# A nanobody interface with a Chloroflexota peptidase A2 domain

The starting design is a nanobody (VHH) with no reliably predicted position on its target, a peptidase A2 domain-containing protein from Chloroflexota. All structures here are computed, and every effect on binding is a judgement drawn from the predicted interface, with nothing measured.

Target sequence: MAVLTFTYDESFDPAMPVVELQLAALETGITSKTIKAMVDSGSDGSMMPIDALEEVGALSVGTAVMSGIWGNRQRVNIYYLSVRIGEHMIRGVRVAGIPTGMDALVGRNLLNQIVMTLNGPANSLEIPMDGLL

Starting nanobody: QVQLVESGGGSVQPGGSLRLSCVVSGYISSIRAVGWFRQVPGKGLEWVSGIYLRPGITYYADSVKGRFTISQDNAKNTVYLQMNSLKPEDTAMYYCAAATSYYVTSNIKTYWGKGTQVTVSS

Modelled complex:
Amino acid sequence: MAVLTFTYDESFDPAMPVVELQLAALETGITSKTIKAMVDSGSDGSMMPIDALEEVGALSVGTAVMSGIWGNRQRVNIYYLSVRIGEHMIRGVRVAGIPTGMDALVGRNLLNQIVMTLNGPANSLEIPMDGLL
Amino acid sequence: QVQLVESGGGSVQPGGSLRLSCVVSGYISSIRAVGWFRQVPGKGLEWVSGIYLRPGITYYADSVKGRFTISQDNAKNTVYLQMNSLKPEDTAMYYCAAATSYYVTSNIKTYWGKGTQVTVSS
């Protein structure tokens, strides 16, 4: 059984589970460069940098207001698109656009569509490639 | 273990300037955002300004826009608040805070300094 693995991001203490992914827009057929995203099952939504969304030609379908960490309110564009992890495509992911250079994040709207294992002793996140079905 | 030390407070007359410093030390690799808050005696804590350390995007409360400037010096692990055109209503204890996230999420850690007093006497 093949297992896709991603080493935790050790710039965090404790180290942060991450995945590597690409964005894909159905309208253009274009996929983005690989993005490292923080895995946060405590978040209901996902956030992706604006440069990657523009690279794939994604179109905003609306806006939302997000609270910055210090309580400031920020208007962000909302996108629906596909996310590729390895050879698997996760469709219909709602994504907030965040400024380029900020950490990308995948929340439950993506995580609830995959099977993953957090292997803390190995400092790795594991996704069974044939188990995504 | 992140520690924040503010400095640069003091007394000035209206229209004067001060520069606050916030030195961040310890396990700083997880810090994503630094902000300044202030508290006037008898009032709640008020957000003043913030910076997302990467890519250096800055934000300000409406009450300080155009007068205050937040900046960072990554070589010194220091965030500054340049306060110009100070008014008596800017009198407060100023705190810096550091956070491990850009946005409110379930796994945020925040760290606070002890504060530095700013007094603008009329």
């Amino acid at each position: 059984m093949a297992v896709l693995t991603f080493t935790y991001d050790e710039s965090f203490d404790p180290a942060m589970p991450v995945v590597e992914l690409q964005l894909a827009a159905l309208e253009t057929g274009i996929t983005s460069k690989t993005i490292k995203a923080m895995v946060d099952s405590g978040s209901d939504g996902s956030m992706m940098p604006i440069d990657a969304l523009e690279e794939v030609g994604a179109l905003s379908v609306g806006t939302a207001v997000m609270s910055g960490i210090w309580g400031n309110r920020q208007r962000v564009n909302i996108y629906y698109l596909s996310v590729r992890i390895g050879e698997h495509m996760i469709r219909g992911v709602r994504v907030a656009g965040i400024p380029t250079g900020m950490d990308a994040l995948v929340g439950r709207n993506l995580l609830n569509q995959i099977v993953m294992t957090l292997n803390g002793p190995a400092n790795s996140l594991e996704i069974p490639m044939d188990g995504l079905l | 273990q992140v520690q924040l030390v503010e400095s640069g407070g003091g007394s000035v007359q209206p229209g004067g300037s001060l520069r606050l410093s916030c030195v961040v030390s310890g396990y700083i690799s997880s810090i994503r955002a630094v902000g300044w808050f202030r508290q006037v005696p008898g009032k709640g804590l008020e957000w003043v300004s913030g910076i997302y350390l990467r890519p250096g995007i800055t934000y300000y409360a409406d009450s300080v826009k155009g007068r205050f400037t937040i900046s960072q010096d990554n070589a010194k692990n220091t965030v500054y608040l340049q306060m110009n055109s100070l008014k008596p209503e800017d009198t407060a204890m100023y705190y810096c805070a550091a956070a491990t996230s850009y946005y409110v999420t379930s796994n945020i850690k925040t760290y606070w300094g002890k504060g530095t007093q700013v007094t603008v006497s009329s």

Residues are numbered sequentially along each chain, not by an antibody scheme. Mutations are always in the binder, and each round builds on, and is compared with, the best design so far.

## The CDR2 and CDR3 loops

Round 1 makes P55V and I57L in CDR2, and predicted binding is about the same. The pair removes a rigid proline and reshapes an aliphatic side chain, but the nanobody still has no dependable placement. Neither mutation is kept.

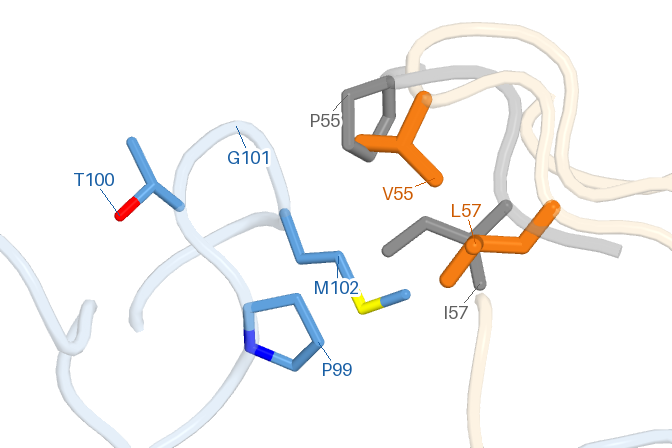
P55V and I57L, with old side chains in gray, new ones in orange, and target Pro99 to Met102 in blue. These views use one predicted model apiece and draw its polar contacts as dashes; the description keeps to bonds found in a majority of the models.

Round 2 puts S106R and N107R into CDR3, leaving the modelled interaction essentially unchanged. Two long, positive side chains replace small polar ones without settling the pose, so the starting design stays.

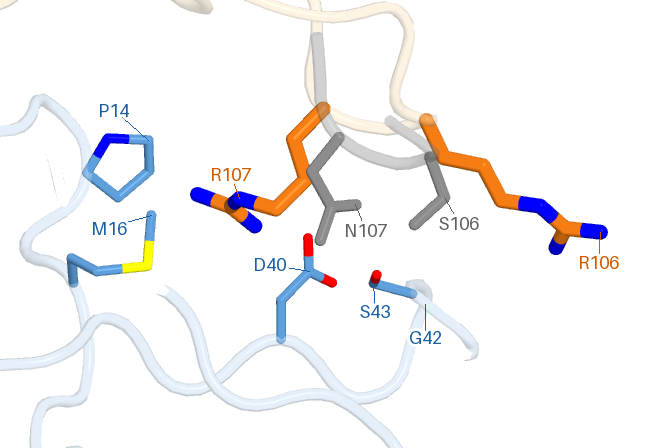
S106R and N107R with target Pro14, Met16, Asp40, Gly42 and Ser43.

## CDR1 and the target's Glu10–Asp13 loop

Round 3 pairs Y27K in CDR1 with N107G in CDR3, and predicted binding holds level. One trades an aromatic ring for a charge and the other removes a side chain. The placement remains too uncertain to read contacts from, and both are dropped.

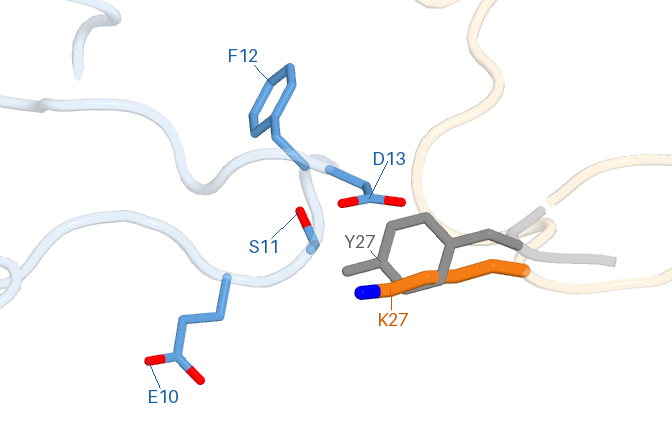
Y27K with target Glu10, Ser11, Phe12 and Asp13.

Round 4 introduces S30Q in CDR1, and the modelled interface improves. The nanobody now takes a well-defined pose. Gln30 forms a main-chain hydrogen bond with the backbone of target Ser11, rests against target Phe12, and hydrogen-bonds to the backbone of target Asp13. Glutamine's extra length probably lets it cover the ring while offering a polar group to the loop. S30Q is carried forward.

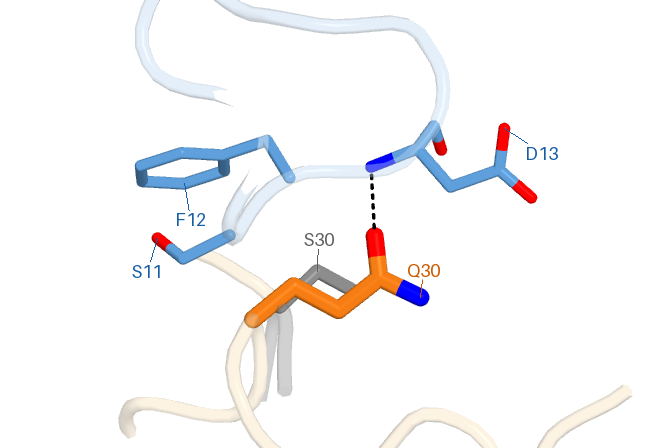
S30Q with target Ser11, Phe12 and Asp13.

Round 5 tries S29T in CDR1 and I51M in CDR2, with no appreciable change in predicted binding. Like serine, Thr29 lies against target Ser11 and hydrogen-bonds to its backbone. Met51 only grazes target Trp70, as isoleucine does. The matching contacts fit the neutral result, and neither mutation is retained.

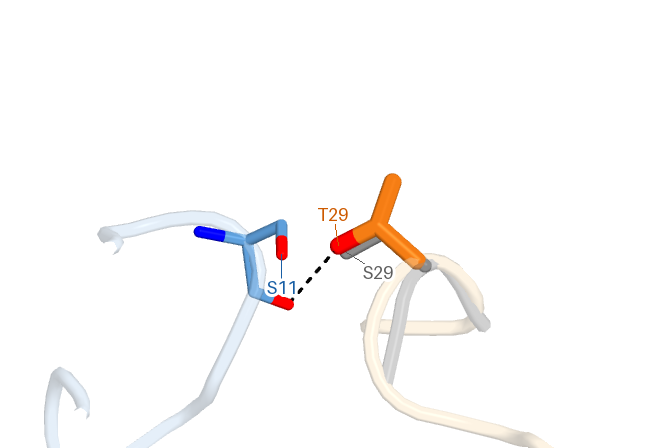
S29T with target Ser11.

## Around target Phe12, Ile69 and Trp70

Round 6 combines T100I and Y102L in CDR3, and predicted binding is weaker. Beforehand, binder Thr100 just brushes target Phe12, while binder Tyr102 lies against target Met102 and Asp103 and shares a backbone hydrogen bond with target Ile69. Afterwards the pose is uncertain. Losing the broad aromatic ring is a plausible cause, though the two mutations are not separated. Both are discarded.

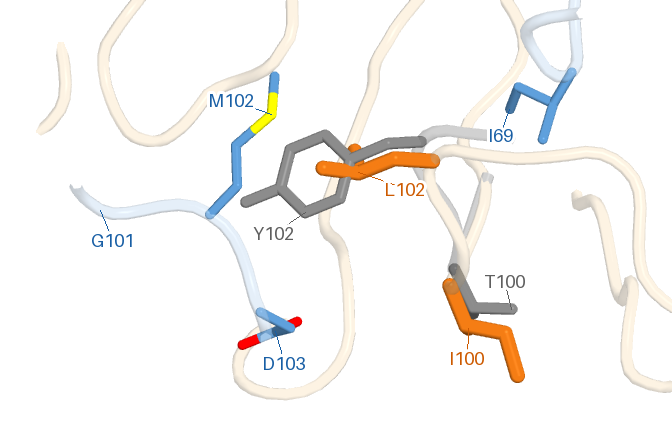
Y102L and T100I with target Ile69, Gly101, Met102 and Asp103.

In round 7, G35D in CDR1 and Y52F in CDR2 are predicted to impair binding severely. Binder Gly35 sits at the fringe of target Trp70, and binder Tyr52 hydrogen-bonds to target Asn72 and Gln74 while contacting Gln74 and Met102. The mutant loses its defined placement. Aspartate may crowd a charge against the tryptophan, and phenylalanine lacks the hydrogen-bonding hydroxyl, so either could contribute. The S30Q design stays.

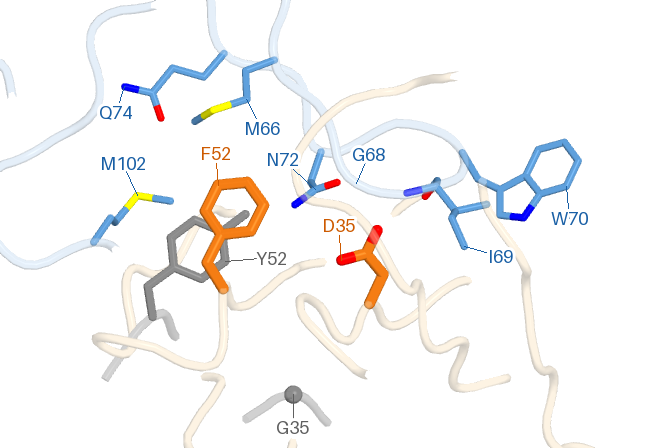
Y52F and G35D with target residues including Trp70, Asn72, Gln74 and Met102.

Round 8 brings Y27F in CDR1 and A97Y in CDR3, and the modelled interaction gets stronger. Phe27 gives up tyrosine's hydrogen bond to the backbone of target Glu10, keeps contact with Ser11 and Asp13, and adds Phe12 in the same loop. Where Ala97 meets only target Trp70, Tyr97 also reaches Ile69.

Nearby, binder Tyr52 and Tyr59 gain contact with target Trp70, and binder Val104 with target Ile69. Binder Tyr59 leaves target Asn72 and Gln74, and binder Ala99 leaves Trp70. Fuller coverage of the target's hydrophobic side chains may explain the gain, but the credit belongs to the pair. Both are carried forward.

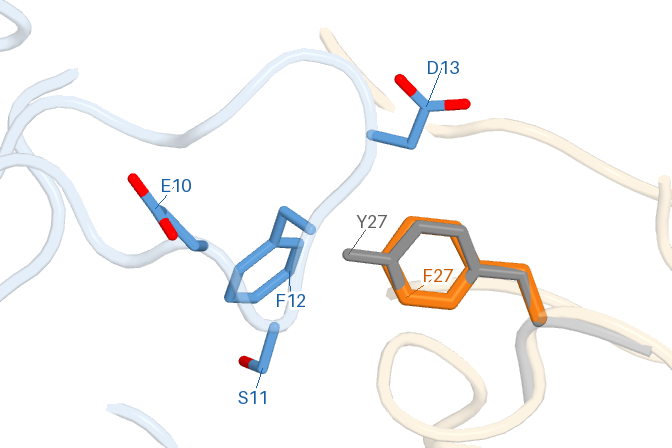
Y27F with target Glu10 to Asp13.

Round 9 applies F27Y in CDR1 with N107G in CDR3, and the modelled interface deteriorates. Tyr27 keeps phenylalanine's contacts and adds hydrogen bonds to the backbones of target Glu10 and Phe12, while binder Tyr59 regains target Gln74. Gly107 loses asparagine's faint contact with target Met16 and Asp40. These contacts do not readily explain the decline, and the round 8 design remains the best so far.

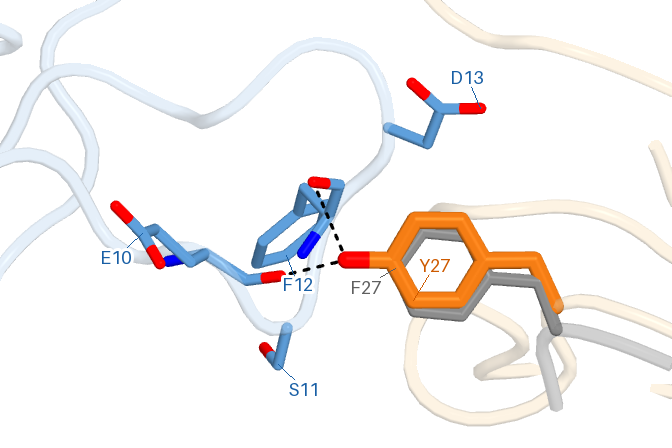
F27Y with target Glu10 to Asp13.

## CDR2 between target Trp70 and Met102

Round 10 makes Y52K and P55V in CDR2, and predicted binding is much weaker. Before the change, binder Tyr52 lies against target Trp70 and Met102, and binder Pro55 also meets Met102. No reliable pose remains afterwards. A flexible, charged lysine is probably a poor substitute for a ring between these nonpolar side chains, although this round cannot assign the blame. The pair is dropped.

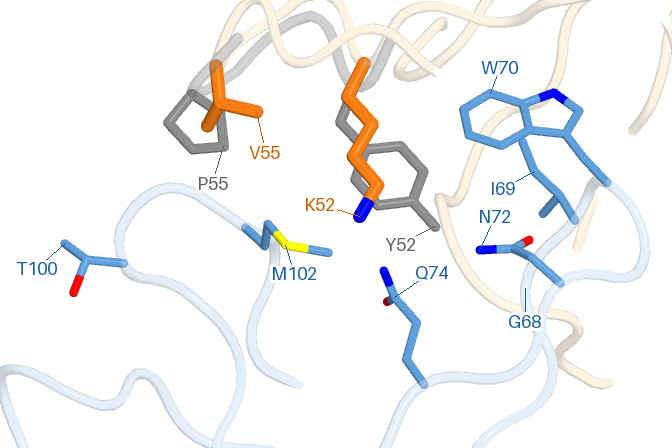
Y52K and P55V with target residues including Ile69, Trp70, Thr100 and Met102.

Round 11 makes P55V and Y59I in CDR2, and predicted binding is much stronger. Val55 contacts target Gly101 in place of proline's Met102, and Ile59 maintains contact with target Trp70 using a smaller, aliphatic side chain. Binder Tyr52 gains contact with target Ile69 and a hydrogen bond to Trp70, and binder Tyr97 now hydrogen-bonds to the Ile69 backbone. In exchange, binder Tyr102 loses its backbone bond to Ile69, binder Arg54 leaves target Gly101, and binder Tyr103 leaves target Met66.

The pair may let the binder settle more snugly around target Ile69 and Trp70, and both mutations are kept. Neither is tested alone, but valine's acceptance here points to Y52K as the likelier problem in round 10.

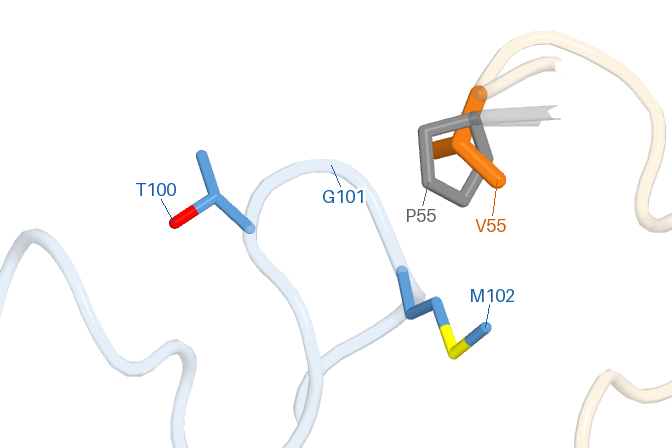
P55V with target Thr100, Gly101 and Met102.

## The base of CDR3 and the surrounding loops

Round 12 tests Y97S in CDR3, and the modelled interface deteriorates sharply. Tyr97 hydrogen-bonds to the backbone of target Ile69 and leans on Trp70, whereas Ser97 makes no consistent contact. Binder Tyr52 also loses its Ile69 contact and Trp70 hydrogen bond. New contacts, including its bond to target Asn72, evidently do not compensate. Serine has a hydroxyl but seems to lack the necessary reach and surface, so Tyr97 stays.

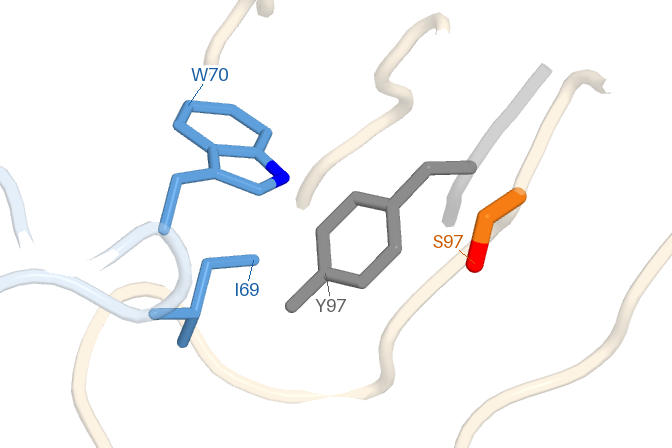
Y97S with target Ile69 and Trp70.

With Y97D and Y102N in CDR3, round 13 gives a far weaker modelled interaction. Asp97 loses the bond to target Ile69 and only skims Trp70. Asn102 keeps target Met102 but loses Asp103. Binder Arg54 gains a salt bridge to that aspartate, while binder Val104 leaves target Ser67 and Gly68. Small polar groups appear unable to replace the aromatic packing, and the pair is rejected.

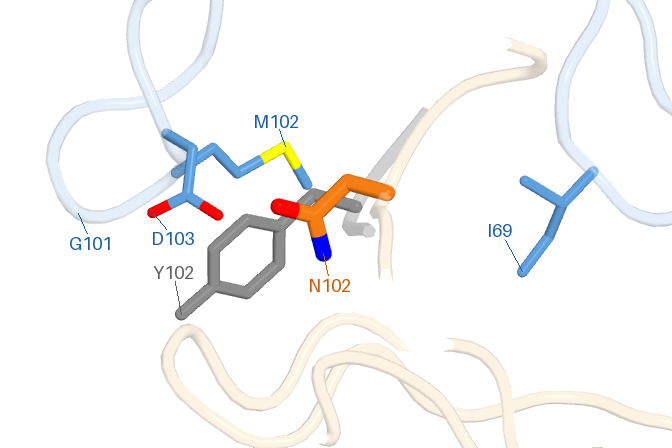
Y102N with target Ile69, Gly101, Met102 and Asp103.

Round 14 joins F27I in CDR1 to V55Y in CDR2, a combination predicted to impair binding greatly. Phe27 covers target Ser11 to Asp13 and Val55 sits against target Gly101, but the mutant cannot be placed with confidence. Isoleucine may lack the flat face that suits the first loop, or tyrosine may be too bulky for the second. Neither is kept.

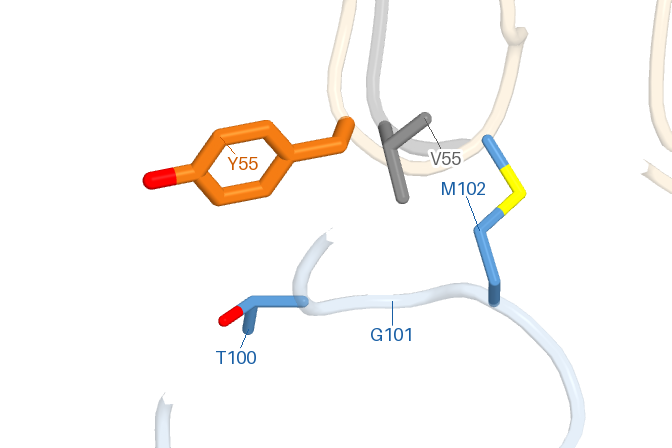
V55Y with target Thr100, Gly101 and Met102.

Round 15 makes Y97D alone in CDR3, and the modelled interaction gets much weaker. Asp97 again loses the bond to target Ile69 and scarcely reaches Trp70. Binder Tyr52 shifts as it does with Y97S, and binder Tyr102 leaves target Asp103. Y97D is therefore enough for a large predicted loss without Y102N. Because neutral serine also fares badly, the missing tyrosine is a likelier explanation than charge alone. Tyr97 is retained.

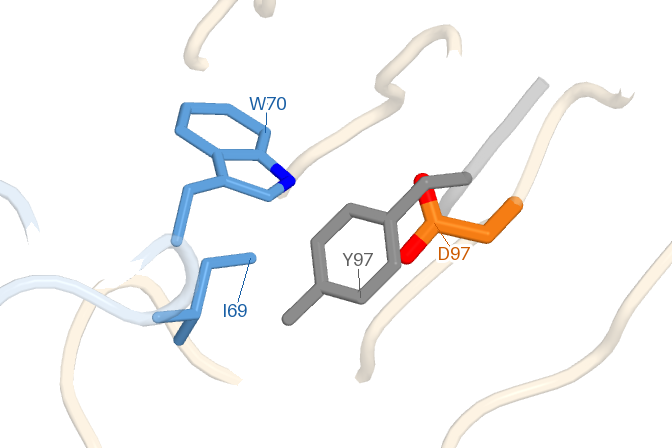
Y97D with target Ile69 and Trp70.

## The whole interface

The best design overall comes from round 11 and carries Y27F, S30Q, P55V, Y59I and A97Y. Its pose is confidently modelled, and its predicted binding is far stronger than that of the starting design.

Final nanobody: QVQLVESGGGSVQPGGSLRLSCVVSGFISQIRAVGWFRQVPGKGLEWVSGIYLRVGITIYADSVKGRFTISQDNAKNTVYLQMNSLKPEDTAMYYCYAATSYYVTSNIKTYWGKGTQVTVSS

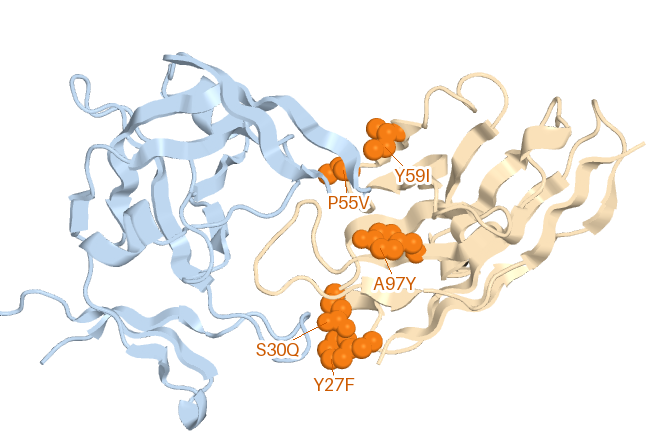
The final complex, with the target in pale blue, the binder in pale orange, and side chains that differ from the start as orange spheres.

The predictions favor a hydrophobic surround for target Trp70, supplied here by binder Ala33, Tyr52, Ile59 and Tyr97, with framework Phe37 and Trp47. The clearest case is tyrosine at position 97, which both packs against Trp70 and hydrogen-bonds to the target's Ile69 backbone. Tyrosine at 52 and the compact Val55 and Ile59 are also favored, though only on evidence from paired mutations.

At the target's Ser11–Asp13 loop, the predictions favor glutamine at binder position 30 and, less certainly, phenylalanine at 27. Binder Tyr102 appears best left aromatic against target Met102 and Asp103. Other contacts go untested, including binder Arg32's salt bridge to target Asp103 and binder Tyr103's packing with target Met47, Ile98 and Leu105.

The predictions argue against small polar or acidic residues at binder position 97. More tentatively, they argue against charge beside target Trp70 at binder positions 35 and 52, a bulky ring at 55, and loss of the ring at 27 or 102. Overall, they favor side chains that cover the target's nonpolar groups while reaching its backbone with hydrogen bonds.